# Reshaping a minibinder against a hydrogenase maturation protease

A leucine at the end of a helix, flanked by a threonine and an aspartate, marked the binding site on the target, a hydrogenase maturation protease from Luedemannella.

Target sequence, possibly a single domain: MGGRVVIGVGNDLRRDDGVGPAVVDVLRSLSPVPPDLAGATLAVTDGEPTRLIDLWADADLAVVVNAVRSPTDPPGRRYELNLTEMAGTDAPPVSSHHVGFGDTVALAGTLDRLPRELVVLAVTGADFGFGSGLTKEVADCVVPIALRVREVLSGHD

Starting minibinder, 84 residues: QFLAAFFERVQKDFRSPPLTRAELFKLVKQAIREFNEELRRLFEEDDDDDDDDDDDYEEIAELEREFIRFFIEILKDYFAERRQ

None of these binders was made or assayed; all structures and binding effects were predicted. Each variant was built from and compared with the reference, the best design up to that point. Replacements always refer to the binder.

## 1. F25V and D54E

Binder F25, in helix 2, lay against target T50, I53, D54, L111 and R113, while the binder's own D54, in helix 3, paired with target R14. The replacements were expected to reduce affinity and were dropped. No reliable bound structure emerged; valine was perhaps too small to cover the ring's patch.

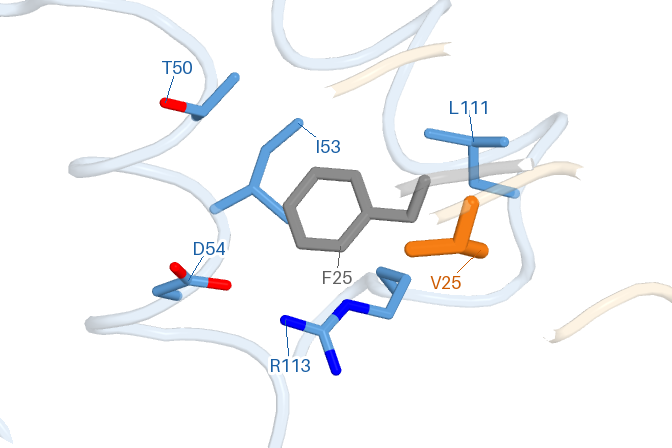
F25V near target T50, I53, D54, L111 and R113, with the old side chain gray, the new one orange and target residues blue. Throughout, dashed lines are the polar contacts of just the one model drawn; a bond that most other predictions lack is treated as absent in the text.

## 2. A22V, I32E and A61P

Binder A22 grazed target R113, I32 brushed target E48 and T50, and A61 just reached target H98. The combination was predicted to be tolerated, without clear gain, so the reference stood. Binder E32 hydrogen-bonded to target T50 and binder N36 to target E48, while V22 and P61 made no lasting contact. Repulsion between E32 and target E48, plus a lost salt bridge to target R14, may have offset the new bonds.

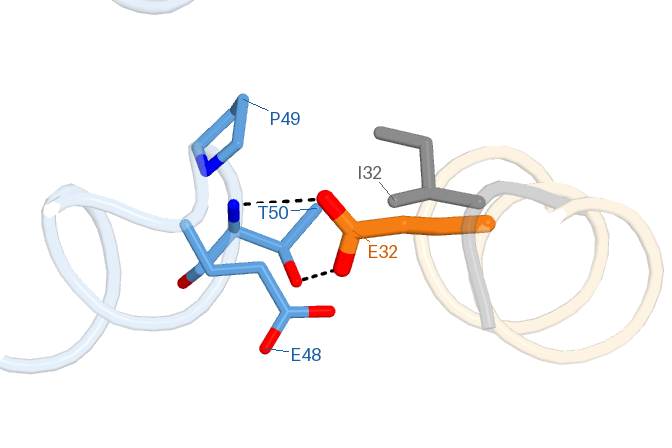
I32E beside target E48, P49 and T50.

## 3. R65K and I68N

In helix 3, binder R65 rested on target G100, and I68 on target P49, D103 and L107. This variant was predicted to be damaging and was discarded. Its placement was uncertain, but polar asparagine probably suited the proline and leucine surface poorly.

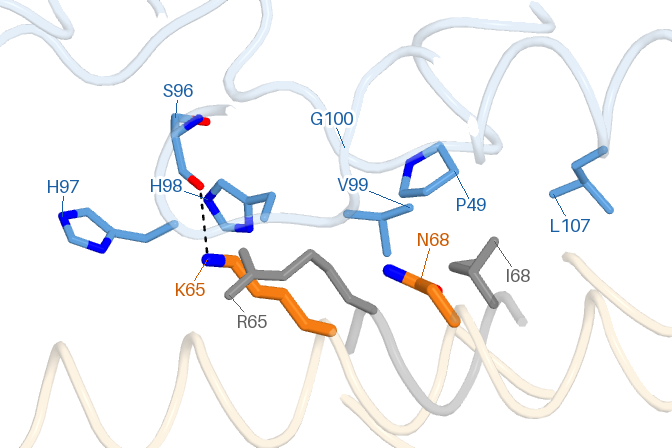
R65K and I68N with target P49, H98, V99, G100 and L107.

## 4. R21L, E58K and R65Q

Binder R21 hydrogen-bonded to the target's T110 backbone and touched its L111 and D112. Binder E58 bonded to target H97, and R65 met target G100. Expected to reduce affinity, the set was left behind. No dependable complex was modelled, though leucine could not have supplied arginine's side-chain hydrogen bond.

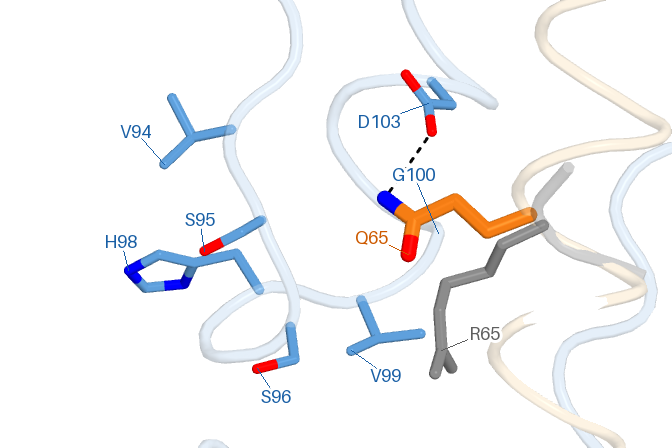
R65Q near target H98, V99, G100 and D103.

## 5. F25Y, D54E and L75A

Binder F25 covered the patch around target I53, binder D54 paired with target R14, and L75, in helix 3, leaned on target T110 and L111. Together the replacements were expected to enhance affinity, and the variant became the reference.

Y25 kept the ring's packing and added hydrogen bonds to target D54 and the T50 backbone. E54 preserved the salt bridge, and A75 still touched target L111. Binder L24 and V28 gained contact with that leucine and I32 with target T50, while binder F79 drew back from target T110. The hydroxyl plausibly anchored helix 2, and alanine may have allowed a closer approach, but neither was tried alone.

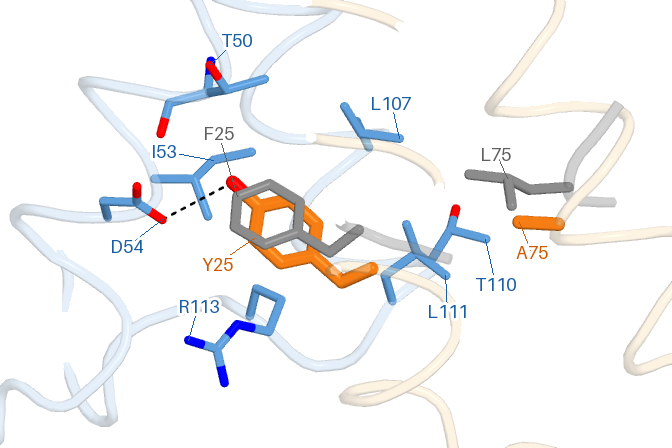
F25Y and L75A among target T50, I53, D54, T110 and L111.

## 6. I68F and F79V

Binder I68 sat on target P49, D103 and L107; farther along helix 3, F79 only skimmed target L111. The pair was predicted to be advantageous and was carried forward. F68 retained isoleucine's partners and also reached target V99 and T104, while V79 remained peripheral. Binder R21 gained a salt bridge to target D112, although binder N36 lost a hydrogen bond to target E48. Fuller coverage of a largely nonpolar patch by the ring was a likely, though unisolated, cause.

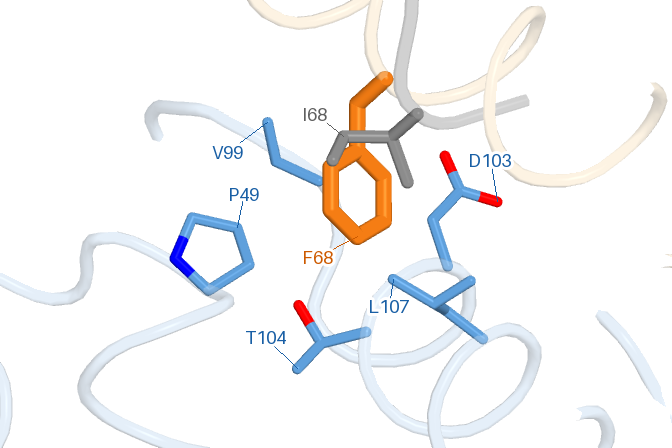
I68F against target P49, V99, D103, T104 and L107.

## 7. Y25F and I32M

Binder Y25 hydrogen-bonded to target D54 and the backbone of T50, a threonine that binder I32 also touched. This variant was expected to reduce affinity sharply and was not kept. F25 covered the same patch without those bonds, M32 only grazed target E48 and T50, and binder R21 lost target D112. The missing hydroxyl probably mattered, although methionine may have contributed.

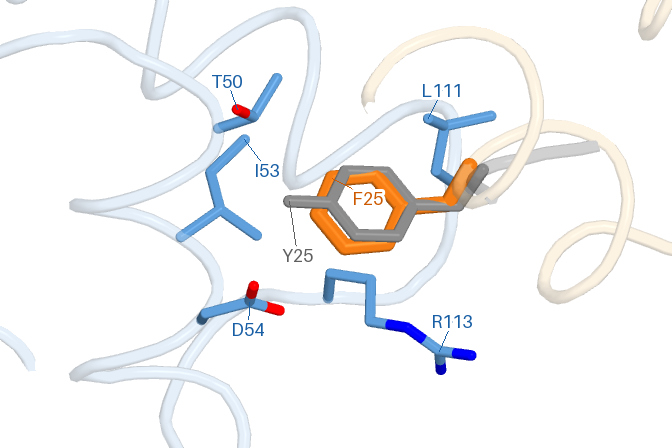
Y25F with target T50, I53, D54, L111 and R113.

## 8. A22V, R33F and V79F

Binder A22 had no stable partner, and V79 brushed target T110 and L111. R33, in helix 2, bonded to target T50 and D54 despite lying near the target's positive R51. The predicted effect was severely damaging, leaving the reference unchanged. The binder could not be placed reliably, possibly because phenylalanine lacked arginine's polar links.

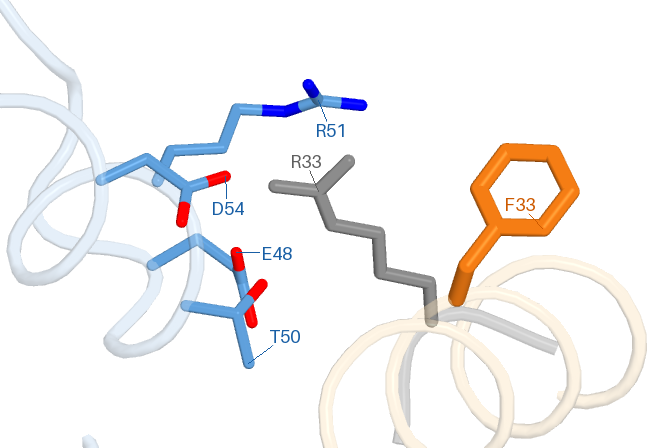
R33F, with the variant laid onto the reference pose, near target E48, T50, R51 and D54.

## 9. Y25H and E64V

Binder Y25 both packed and hydrogen-bonded around target I53 and D54, whereas E64, in helix 3, lightly touched target H98 and V99. The replacements were expected to reduce affinity greatly and were dropped. No trustworthy binding mode emerged; the shorter histidine may have failed to span tyrosine's partners.

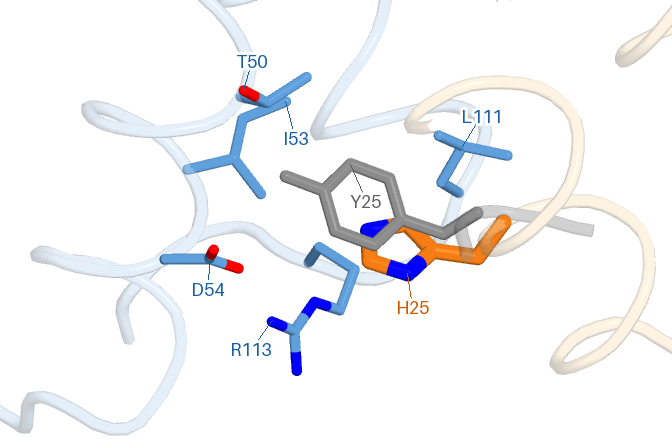
Y25H beside target T50, I53, D54, L111 and R113.

## 10. L24F, K29E and D53E

In helix 2, binder L24 contacted target L111, and K29 touched target T50 while pairing with target D54. The binder's loop residue D53 had no regular partner. Predicted to be highly damaging, this variant was also discarded. Its position was unresolved, but glutamate facing the target's aspartate would probably have turned attraction into repulsion.

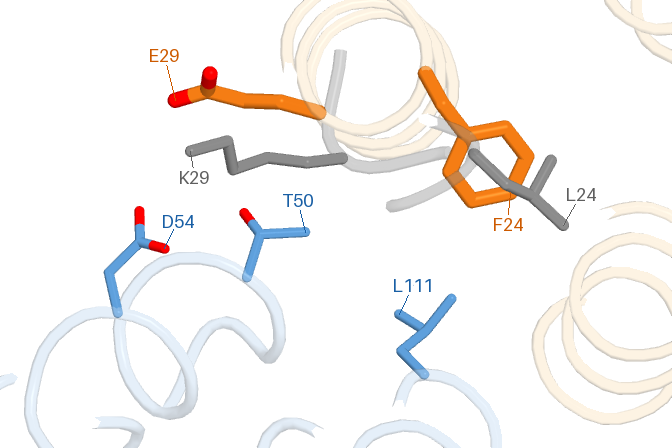
K29E and L24F near target T50, D54 and L111.

## 11. R21Y

Binder R21 held the target's T110 backbone, lay on its L111 and formed a salt bridge with its D112. This replacement alone was expected to reduce affinity steeply, and arginine stayed. The complex was too uncertain to interpret, though losing the charge and flexible reach was a plausible cause.

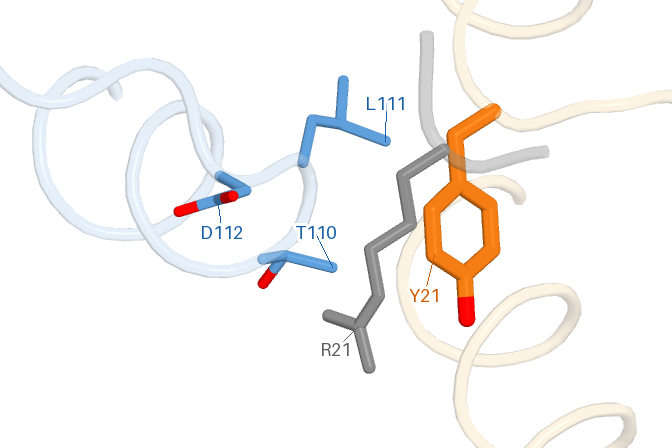
R21Y beside target T110, L111 and D112.

## 12. L24Q

Binder L24 nestled against target L111. Glutamine was predicted to be very damaging and was not adopted. It still touched that leucine, but binder V28 lost target L107 and binder R33 lost its hydrogen bond to target T50. An amide in this nonpolar contact may have unsettled helix 2.

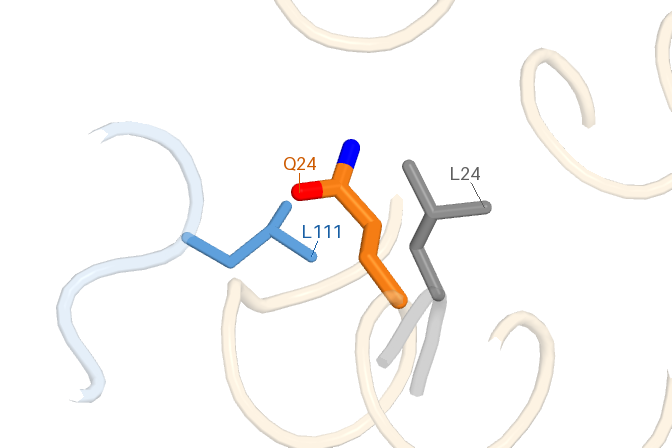
L24Q against target L111.

## 13. E64M

Binder E64 made only glancing contact with target H98 and V99. Methionine was expected to reduce affinity substantially, so glutamate remained. M64 still grazed target V99, and the contacts did not explain the loss.

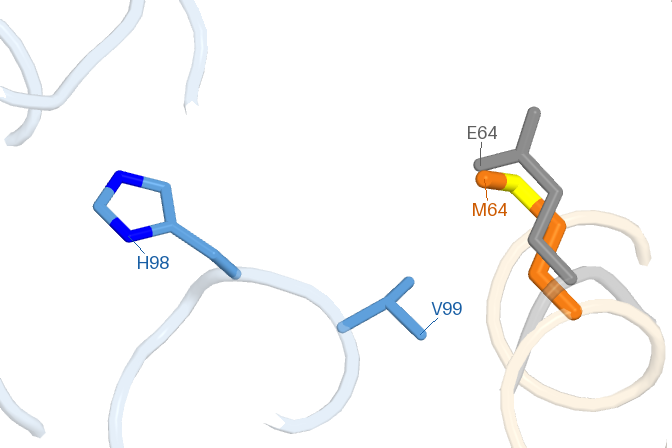
E64M near target H98 and V99.

## 14. E64L and I72L

Binder E64 bordered target H98 and V99, while I72, two turns along, rested on target D103, A106 and L107. The pair was predicted to be strongly damaging and was set aside. L64 skimmed target V99, L72 lost target D103, and binder Y57 gained target H97. Given E64M, removing the glutamate might have sufficed, leaving the effect of I72L unclear.

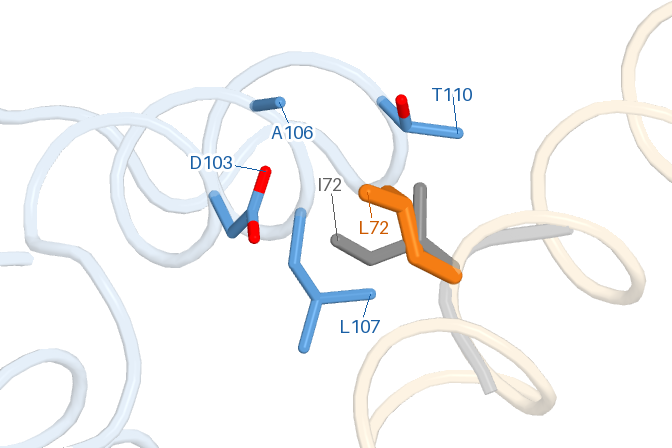
I72L with target D103, A106, L107 and T110.

## 15. A61L

Binder A61, in helix 3, lay just within reach of target H97 and H98. Leucine was expected to enhance affinity and entered the reference. L61 itself only brushed target H97, but binder K76 gained contact with target T110. The benefit may have been indirect, through leucine steadying or shifting the helix.

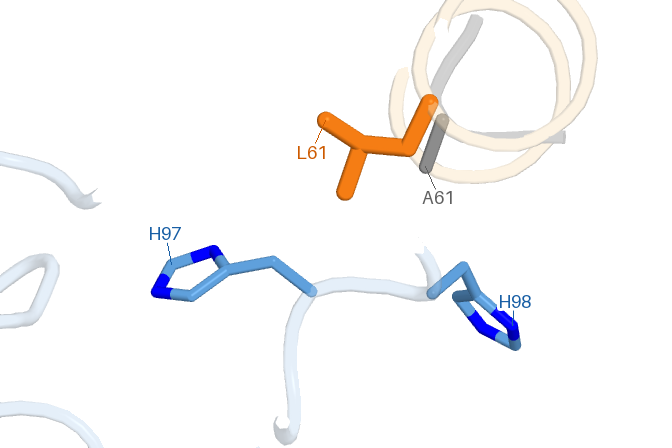
A61L beside target H97 and H98.

## 16. N36R, R69P and K76Q

Binder N36 grazed target E48, R69 formed a salt bridge with target D103, and K76 lay on target T110. The trio was predicted to be severely damaging and was dropped. R36 pressed against target E48 and Q76 kept target T110, but P69 lost the salt bridge and binder F68 lost target T104. Proline may also have distorted helix 3.

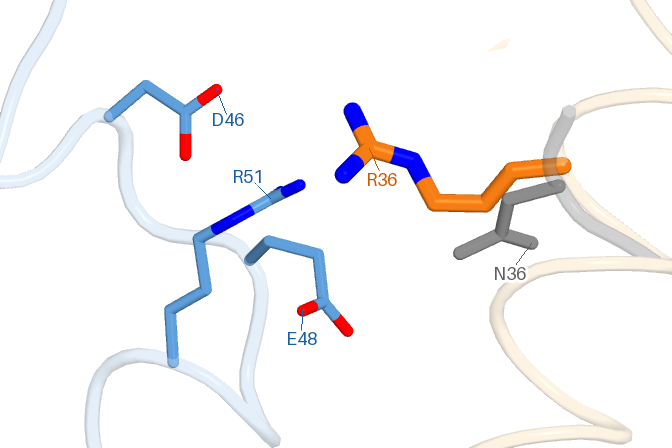
N36R near target D46, E48 and R51.

## 17. L24F and R69K

Binder L24 touched target L111, and R69 paired with target D103. These replacements were expected to reduce affinity markedly, so the reference held. No convincing bound arrangement was found. Phenylalanine may have crowded the leucine contact, or lysine may have lacked arginine's reach.

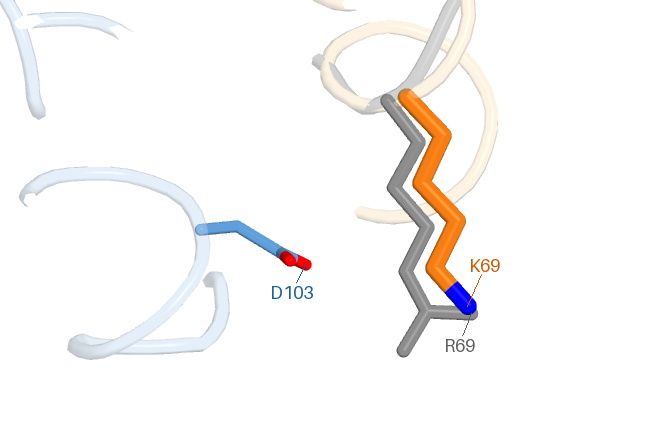
R69K facing target D103.

## The resulting design

Variant 15 was best overall, with predicted binding far better than at the start. It carried F25Y, D54E, A61L, I68F, L75A and F79V.

Final sequence: QFLAAFFERVQKDFRSPPLTRAELYKLVKQAIREFNEELRRLFEEDDDDDDDDEDDYEEILELEREFFRFFIEIAKDYVAERRQ

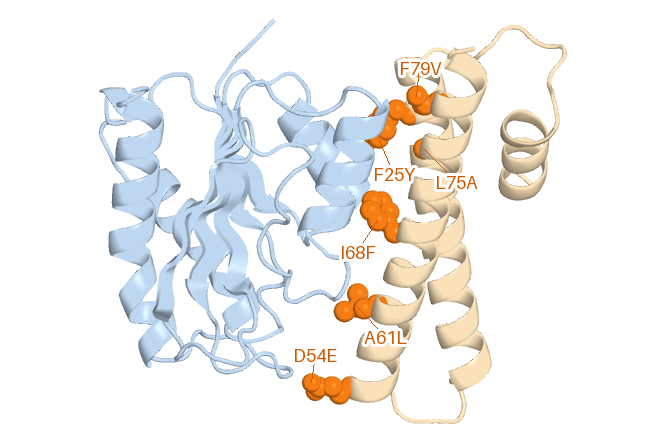
The final complex, with the target pale blue, the binder pale orange and side chains differing from the start as orange spheres.

## What this target wanted

The predictions favored nonpolar coverage of target L107 and L111 by binder L24, V28, I72 and a small A75, with aromatic F68 extending to target P49 and V99. At binder position 25 they favored tyrosine, combining ring packing with hydrogen bonds to target T50 and D54.

Around this core they favored complementary charges: binder K29 and R33 facing target D54, R69 facing target D103, and E54 and E58 facing target R14. Single replacements also supported binder R21, which bonded to the target's T110 backbone, and binder L61 and E64, despite their sparse contacts.

They disfavored tyrosine at binder position 21, glutamine at 24 and hydrophobic replacements at 64. Less certainly, since other replacements accompanied them, they argued against losing the hydroxyl at 25, reversing the charge at 29, and placing a polar residue at 68 or proline at 69.